# Substitutions in an antibody against an archaeal thioredoxin domain-containing protein

This site on an archaeal thioredoxin domain-containing protein sets a cluster of carboxylates beside exposed hydrophobic side chains. A binder has to cover the greasy surface while compensating any charges it pulls out of water. The structures and binding changes described here are predictions, not measurements.

Target: MYDGTDQGYPKILFFSSTHCGPCAPIAEVLKRINFSMFGKKLRIEKISIDIDENRELTQKYQITSVPTLIIADKRLSVNITEEEIIDAVLYAFISSVKI

Starting antibody Fv: VH: QVELVQSGAEVKKPGESLKISCKGSGYGFESAIVGWVRQAPGKGLEWMGEIRFRNSKTEYSPSFQGQVTISADKSISTAYLQWSSLKASDTAMYYCARVLPYTKIIIYWGQGTLVTVSS VL: DIALTQPASVSGSPGQSITISCTGTSSDLGKGFKASWYQQHPGKAPKLMIYEKVVNGSGVSNRFSGSKSGNTASLTISGLQAEDEADYYCSSYAPSLKIQVFGGGTKLTVL

Computed backbone of the complex, before any changes:
Amino acid sequence: MYDGTDQGYPKILFFSSTHCGPCAPIAEVLKRINFSMFGKKLRIEKISIDIDENRELTQKYQITSVPTLIIADKRLSVNITEEEIIDAVLYAFISSVKI
Amino acid sequence: QVELVQSGAEVKKPGESLKISCKGSGYGFESAIVGWVRQAPGKGLEWMGEIRFRNSKTEYSPSFQGQVTISADKSISTAYLQWSSLKASDTAMYYCARVLPYTKIIIYWGQGTLVTVSS
Amino acid sequence: DIALTQPASVSGSPGQSITISCTGTSSDLGKGFKASWYQQHPGKAPKLMIYEKVVNGSGVSNRFSGSKSGNTASLTISGLQAEDEADYYCSSYAPSLKIQVFGGGTKLTVL
Repeated sequence: MYDGTDQGYPKILFFSSTHCGPCAPIAEVLKRINFSMFGKKLRIEKISIDIDENRELTQKYQITSVPTLIIADKRLSVNITEEEIIDAVLYAFISSVKI
Repeated sequence: QVELVQSGAEVKKPGESLKISCKGSGYGFESAIVGWVRQAPGKGLEWMGEIRFRNSKTEYSPSFQGQVTISADKSISTAYLQWSSLKASDTAMYYCARVLPYTKIIIYWGQGTLVTVSS
Repeated sequence: DIALTQPASVSGSPGQSITISCTGTSSDLGKGFKASWYQQHPGKAPKLMIYEKVVNGSGVSNRFSGSKSGNTASLTISGLQAEDEADYYCSSYAPSLKIQVFGGGTKLTVL
């Protein structure tokens, strides 16, 4: 039930690159769980580290490898699992304070 | 899709020992938390305890502390539930369960292992 | 002592909505009570249906929804169907004891 405030799921920053074999499986996991578990409400922002406009953001989050997911205060990299993504999204949601 | 595969049914006598297993598959099992749940015939679910694979840290429900041993072998992605001396009241279905570390949701369940203890 | 109280049974006809309640009886489960709901058909392992009011389990219909008021969580099944006939368990994690707690279970009958 949406009431005009952001009481939904956190923004997911998905750092990727053009030549990233392991990024495709992560994108598929995100798409699948978004449909099957989160009602298409996940806010996924794909950020290519190859694009100059993303250089400041890539540096701000100190991204050293792709894929990397930033979900609130959680950083997921290296052998990212579906379970870790689900847990991070849910933990961020239940940890948020809404008014 | 089967992610947690448990060892087969057991028929035992009181006083015997038993170790049942729960083998996990899939990516990232090294950081897994696996719990054990008892369901006596016709009864509800009872949490027994859990183990974190990364450091073998266990947490037991008070009712089961000292009654069972939960252990893991990280090299084969397997958790164990073990009795040193079975009682007839241990007759039950035993489920292993995959627990998410932060939310503590039980996300996946094994198929169950029926343990029958009768004289 | 930490307990989750559920009605022993509920029933409904196809197409109706039914609600199953789960009430925490301990201060450790009071404020911040986070409920999970599991469905168990006879002879089968439990399956995660819903966590809080925000996510359905994998493959779970949007006919299943959760809500909470105080230390009572509720699972609502709308458009009741025959395959919904099962046992339903609520669960919550008790942080001070570091254990999961299950309710006693509710048998749902579809008439």

Antibody residues carry H: or L: for heavy or light chain and are numbered sequentially along each. Target residues have no prefix. Initially, CDR-H3 lies against E83, D87 and Y91, while the light chain covers M37, F38, L90, F93 and I94. Each mutant is made from and compared with the reference, meaning the best design so far.

## 1. L:V55P

L:V55P is predicted to be harmless but no improvement, so the reference stands. The CDR-L2 valine rests against M37, F38 and L90, whereas proline finds no lasting contact and the pose shifts. The valine's packing appears dispensable.

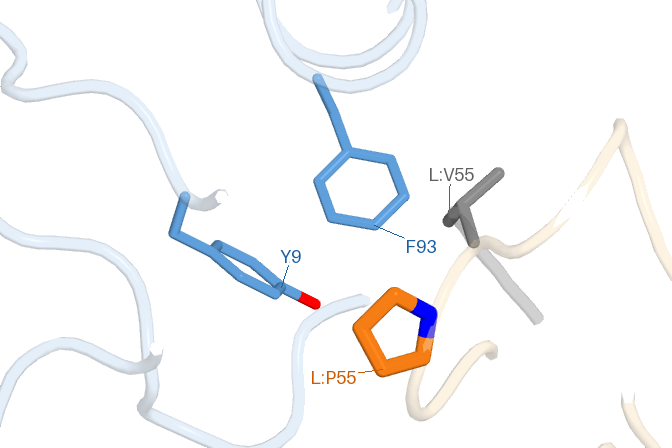
L:V55P near Y9 and F93, with the old binder laid onto the new pose, the old side chain gray, the new one orange and target residues blue. Throughout, dashed lines are the polar contacts of just the one model drawn; the description keeps to bonds found in a majority of the models.

## 2. H:R98E

H:R98E is strongly disfavored by the calculation. The arginine, at the base of CDR-H3, forms a salt bridge with E83, and with glutamate the antibody cannot be placed reliably. The likely cause is that attraction gives way to repulsion between carboxylates.

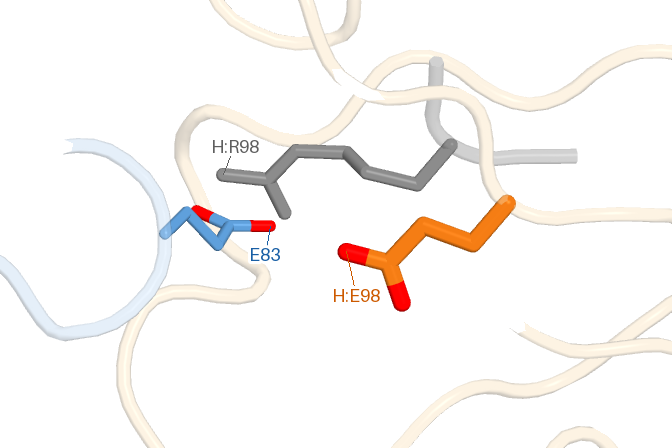
H:R98E beside E83.

## 3. H:L100N and H:Y102H

H:L100N with H:Y102H comes out far behind in the prediction. In the reference CDR-H3, leucine lies against E83 and D87, and tyrosine against K74, D87 and Y91. The mutant has no trustworthy pose. Lost nonpolar surface may matter, but neither substitution can be blamed alone.

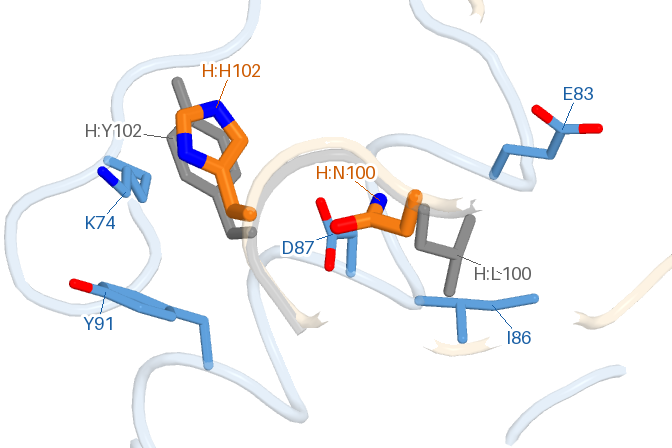
H:L100N and H:Y102H laid onto the earlier pose, with K74, E83, I86, D87 and Y91.

## 4. H:Y102N

H:Y102N comes out about level and is not kept. In a shifted pose, asparagine gives up the ring's contacts with K74 and Y91, retains the backbone hydrogen bond to D87 and also bonds to it through the side chain. The polar gain may offset the lost packing.

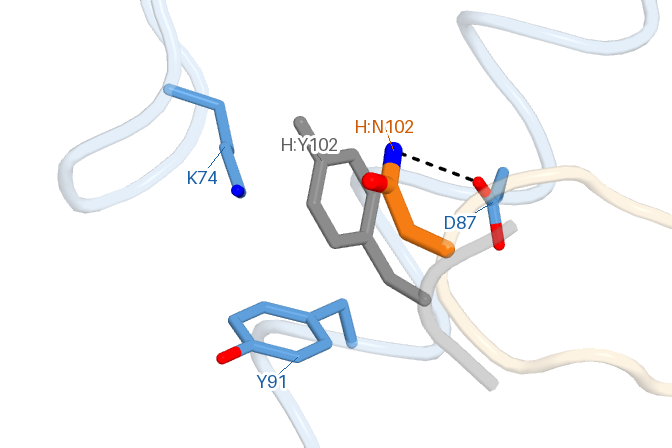
H:Y102N with K74, D87 and Y91.

## 5. L:S58M

The calculation is indifferent to L:S58M, so serine stays. This CDR-L2 serine has no persistent partner, while methionine reaches M37. The pose also moves, and L:E52 meets I94. Extra contact does not by itself improve predicted binding.

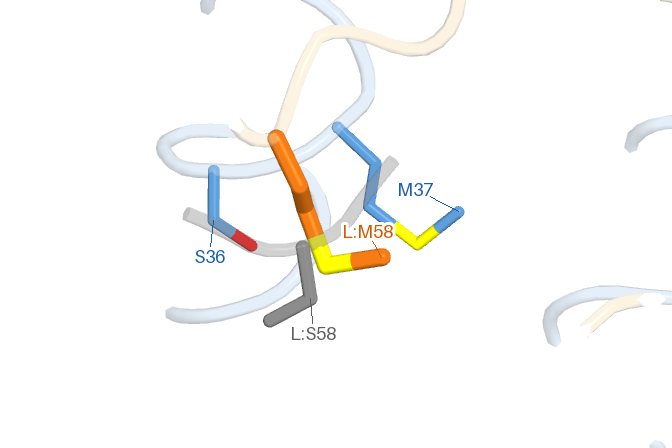
L:S58M near S36 and M37.

## 6. L:V55T

L:V55T is predicted to be neutral, leaving the reference unchanged. Threonine resembles valine in shape but carries a hydroxyl, and it only grazes M37 and F38 and loses L90. As with proline, loosening this position seems to cost little.

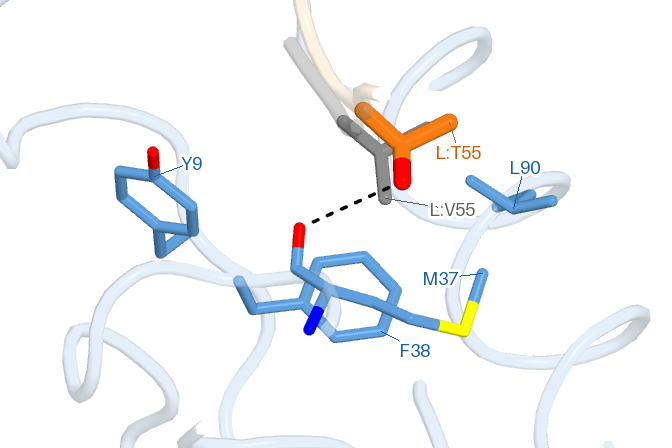
L:V55T with Y9, M37, F38 and L90.

## 7. H:T103H

H:T103H is predicted to be harmful. Histidine preserves this CDR-H3 position's hydrogen bonds to D87 and its contact with Y91, but leaves L90. As the pose shifts, H:P101 gains E83, while H:Y102 loses K74 and L:K34 loses I94. Compact threonine probably fits better where acidic and hydrophobic surfaces meet.

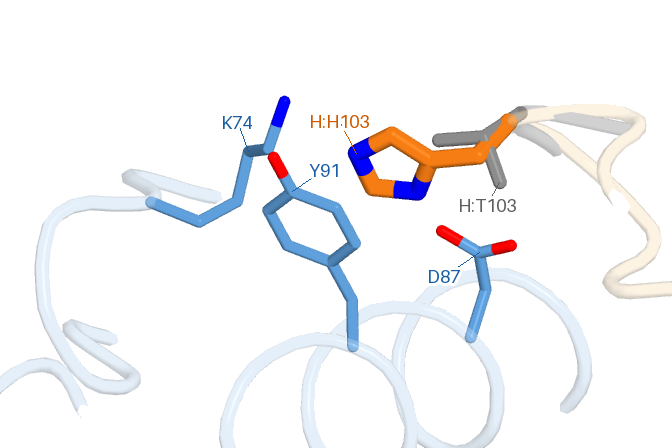
H:T103H near K74, D87 and Y91, with the old binder laid onto the new pose.

## 8. H:Y102I

H:Y102I is favored by the calculation and enters the reference. Isoleucine keeps the backbone hydrogen bond to D87 and the packing against D87 and Y91, though here it misses K74. A branched aliphatic group may sit more comfortably on this helix, but the contacts alone do not explain the gain.

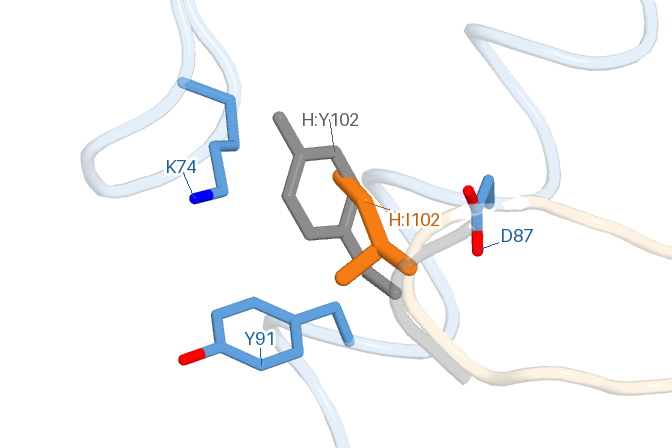
H:Y102I with K74, D87 and Y91.

## 9. H:Y108D

H:Y108D falls far behind in the prediction. The tyrosine, at the end of CDR-H3, merely brushes E82, E83 and I86, yet the mutant yields no dependable complex. Placing a carboxylate near these glutamates plausibly costs more than losing such light contact.

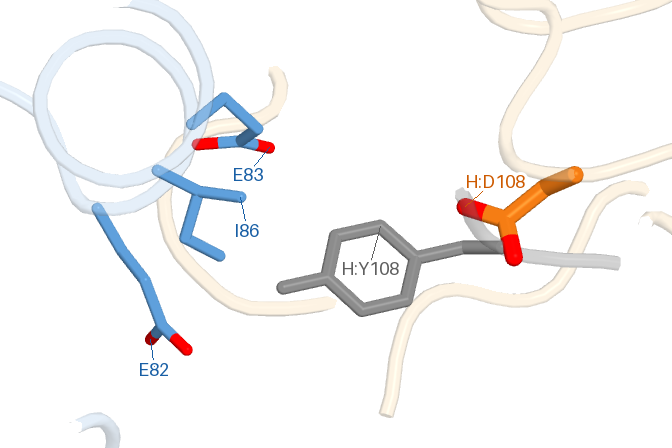
H:Y108D near E82, E83 and I86.

## 10. H:S31K, L:V55P and L:N56L

Together, H:S31K, L:V55P and L:N56L come out ahead in the prediction, and all are carried forward. In CDR-H1, where serine has no stable contact, lysine forms a salt bridge with E84 and hydrogen bonds to the backbone of V78 and N79. In CDR-L2, leucine settles against F38 and L90, replacing an asparagine that skims M37. Proline trades valine's F38 contact for a light touch on Y9 and M37.

Elsewhere, H:I107 reaches M37, L:V54 meets L90, and L:S58 bonds to S36 backbone to backbone. Both the charge pairing and the hydrophobic cover make chemical sense, but their contributions cannot be separated.

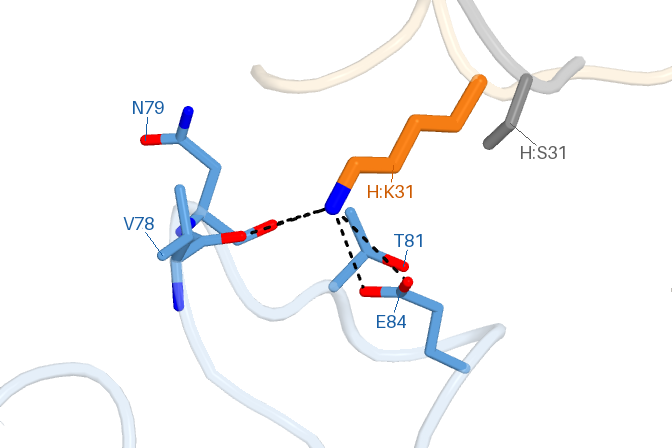
H:S31K with V78, N79, T81 and E84.

## 11. H:L100D and L:L56K

H:L100D with L:L56K is predicted to be very harmful. No reliable pose emerges, but the reference suggests why. Aspartate would sit against the like charges of E83 and D87, and lysine would bring a charge onto nonpolar F38 and L90. Either or both could be responsible.

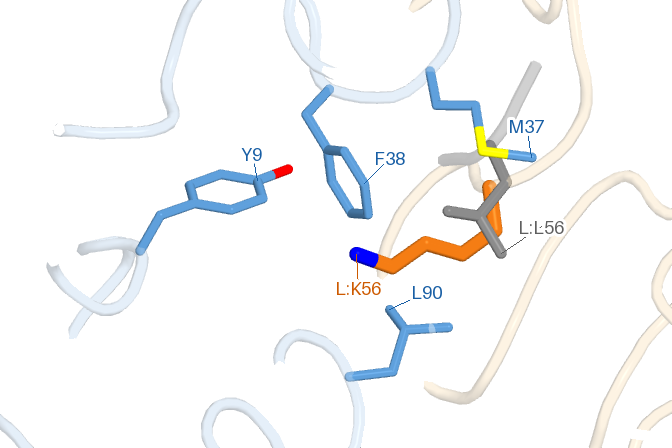
L:L56K laid onto the earlier pose, with Y9, M37, F38 and L90.

## 12. H:I105V

H:I105V is predicted to be helpful and joins the reference. Both side chains contact L90 from CDR-H3, valine being a carbon smaller. It may fit more easily, although the unchanged contact offers no clear explanation.

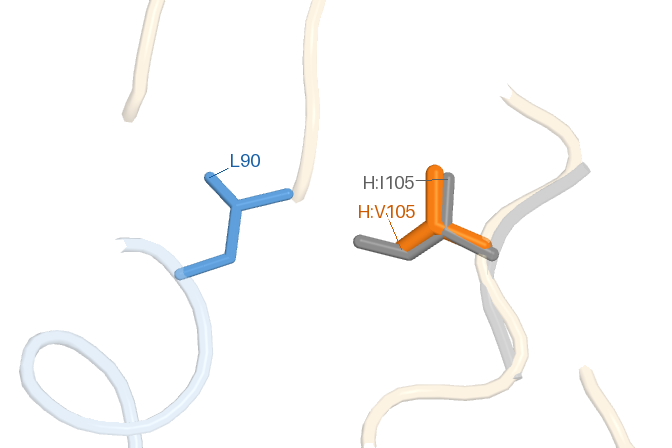
H:I105V beside L90.

## 13. H:Y108L and L:Y51R

The calculation disfavors H:Y108L combined with L:Y51R. In the current reference H:Y108 hydrogen bonds to E82, which leucine's side chain cannot do. Framework residue L:Y51 covers L90 and I94, whereas arginine scarcely reaches I94. H:Y27 gains E82, but H:K31 loses its bond to V78 and L:V54 leaves L90. The loss of either tyrosine could account for the result.

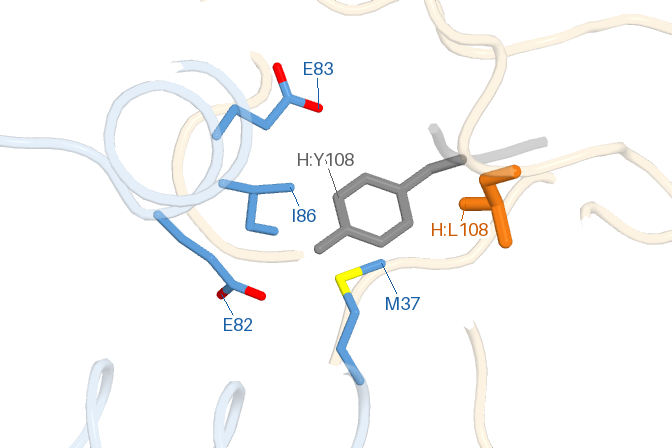
H:Y108L with M37, E82, E83 and I86.

## 14. H:R98K, L:L56V and L:S58Y

The mutant carrying H:R98K, L:L56V and L:S58Y roughly ties in the prediction and is not adopted. Lysine preserves the E83 salt bridge, valine holds L90 but loses M37 and F38, and tyrosine keeps the backbone bond to S36. H:Y27 picks up N79, while H:K31 releases V78 and L:V54 releases L90. In this combination, a positive charge at H:98 seems to suffice.

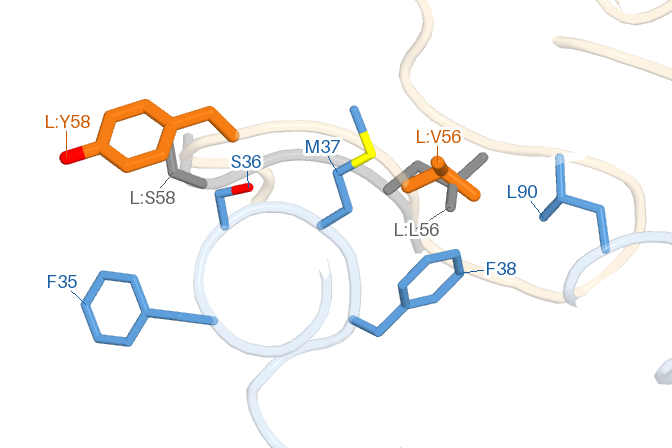
L:L56V and L:S58Y with F35, S36, M37, F38 and L90.

## 15. H:I102Y, H:T103L and H:Y108N

H:I102Y, H:T103L and H:Y108N together come out far behind in the prediction. The restored tyrosine lacks the contacts isoleucine now makes with K74 and Y91. Leucine forfeits threonine's side-chain bond to D87, and asparagine fails to hold E82. Peripheral contacts also rearrange, with H:V105 leaving L90 and L:K34 leaving I94. The backbone bonds to D87 survive, so they are apparently not enough.

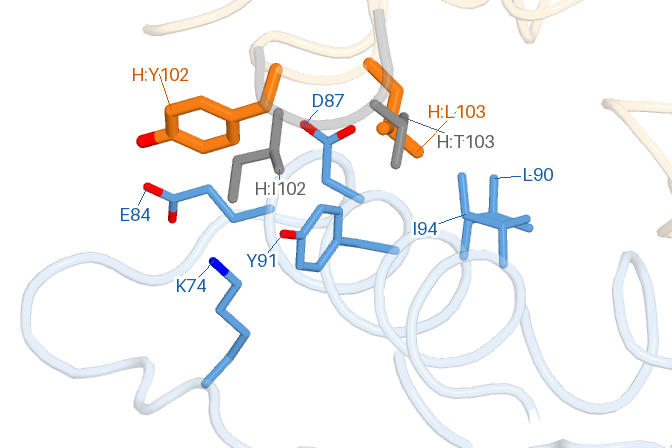
H:T103L and H:I102Y with K74, E84, D87, L90, Y91 and I94.

## 16. H:R98F, L:K34R and L:V54A

The combination of H:R98F, L:K34R and L:V54A is heavily disfavored by the calculation. Its pose is uncertain, so only the old contacts can guide us. Phenylalanine cannot form the E83 salt bridge, alanine offers less surface to F38, L90 and F93, and arginine replaces a CDR-L1 lysine resting on I94. The missing charge fits the other H:98 results, but is not isolated here.

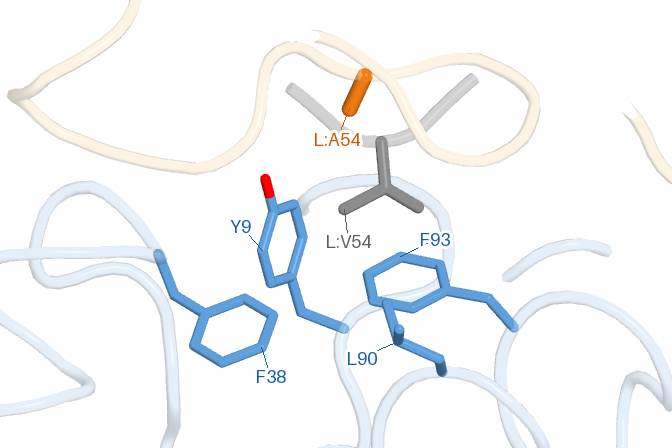
L:V54A laid onto the earlier pose, with Y9, F38, L90 and F93.

## 17. H:I107V and L:S58Q

H:I107V with L:S58Q makes no appreciable difference to the prediction, and the reference stands. Valine loosens the CDR-H3 contact with M37, glutamine retains the backbone bond to S36 without serine's packing, and H:P101 settles against D87. A main-chain interaction may be why L:58 accepts such varied side chains.

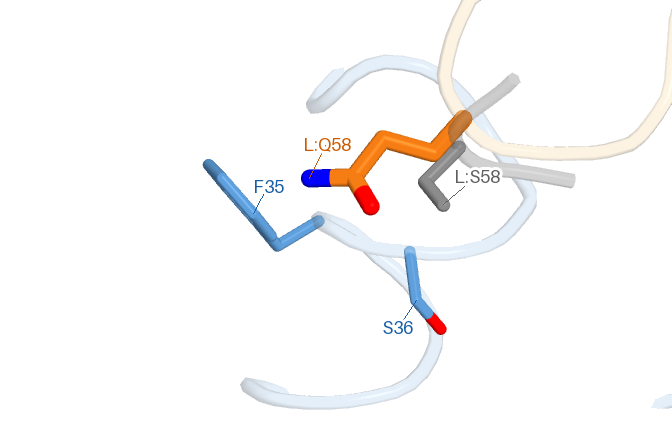
L:S58Q near F35 and S36.

## 18. H:L100G and H:P101M

H:L100G with H:P101M is favored by the calculation and becomes the reference. Glycine surrenders leucine's packing against E83, I86 and D87, keeping only a faint touch on D87. Methionine forms a backbone hydrogen bond to D87, which proline only brushes. H:I107 moves from M37 to D87, H:T103 adds packing on D87 and H:V2 meets E82, while L:V54 loses L90.

Adding glycine and removing proline frees the backbone and supplies an amide NH, which may let the loop close around D87. Neither substitution is tested alone.

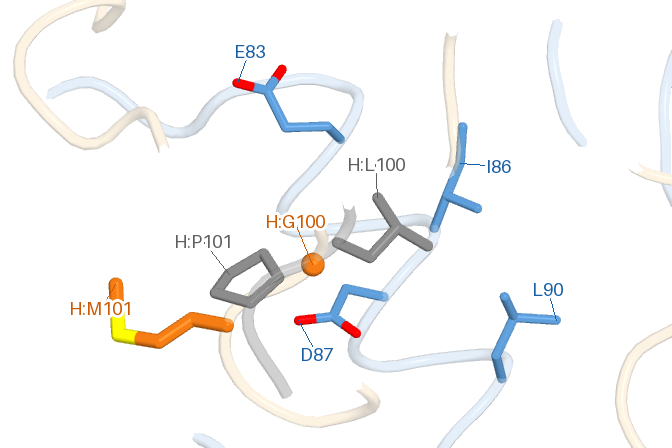
H:L100G and H:P101M with E83, I86, D87 and L90.

## The best design and what the target wants

Mutant 18 is the best overall, far ahead of the start in the prediction and with a confidently modelled interface. It carries H:S31K, H:L100G, H:P101M, H:Y102I, H:I105V, L:V55P and L:N56L.

Final design: VH: QVELVQSGAEVKKPGESLKISCKGSGYGFEKAIVGWVRQAPGKGLEWMGEIRFRNSKTEYSPSFQGQVTISADKSISTAYLQWSSLKASDTAMYYCARVGMITKVIIYWGQGTLVTVSS VL: DIALTQPASVSGSPGQSITISCTGTSSDLGKGFKASWYQQHPGKAPKLMIYEKVPLGSGVSNRFSGSKSGNTASLTISGLQAEDEADYYCSSYAPSLKIQVFGGGTKLTVL

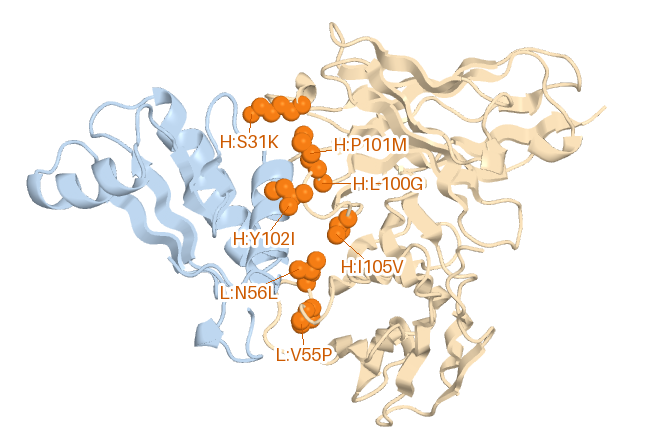
The whole final complex, with the target pale blue, the binder pale orange and side chains that differ from the start as orange spheres.

At the acidic cluster, the predictions favor cations and hydrogen bond donors: arginine or lysine at H:98 for E83, lysine at H:31 for E84, and tyrosine at H:108 for E82. D87 is held by the backbone of H:101 through H:103 and the hydroxyl of H:T103, in a loop that fares best with glycine and methionine together at H:100 and H:101.

On the hydrophobic surface, they favor modest aliphatic side chains: isoleucine at H:102 against Y91, valine at H:105 against L90, and leucine at L:56 against F38 and L90. L:Y51 and L:V54 extend the cover to I94 and F93. Support for H:K31 and these light-chain choices comes only from combined substitutions, while L:55 and L:58 tolerate variety.

The predictions argue against carboxylates facing the acidic helix and against bulk at H:103. Less certainly, they also disfavor new charges over the hydrophobic patch.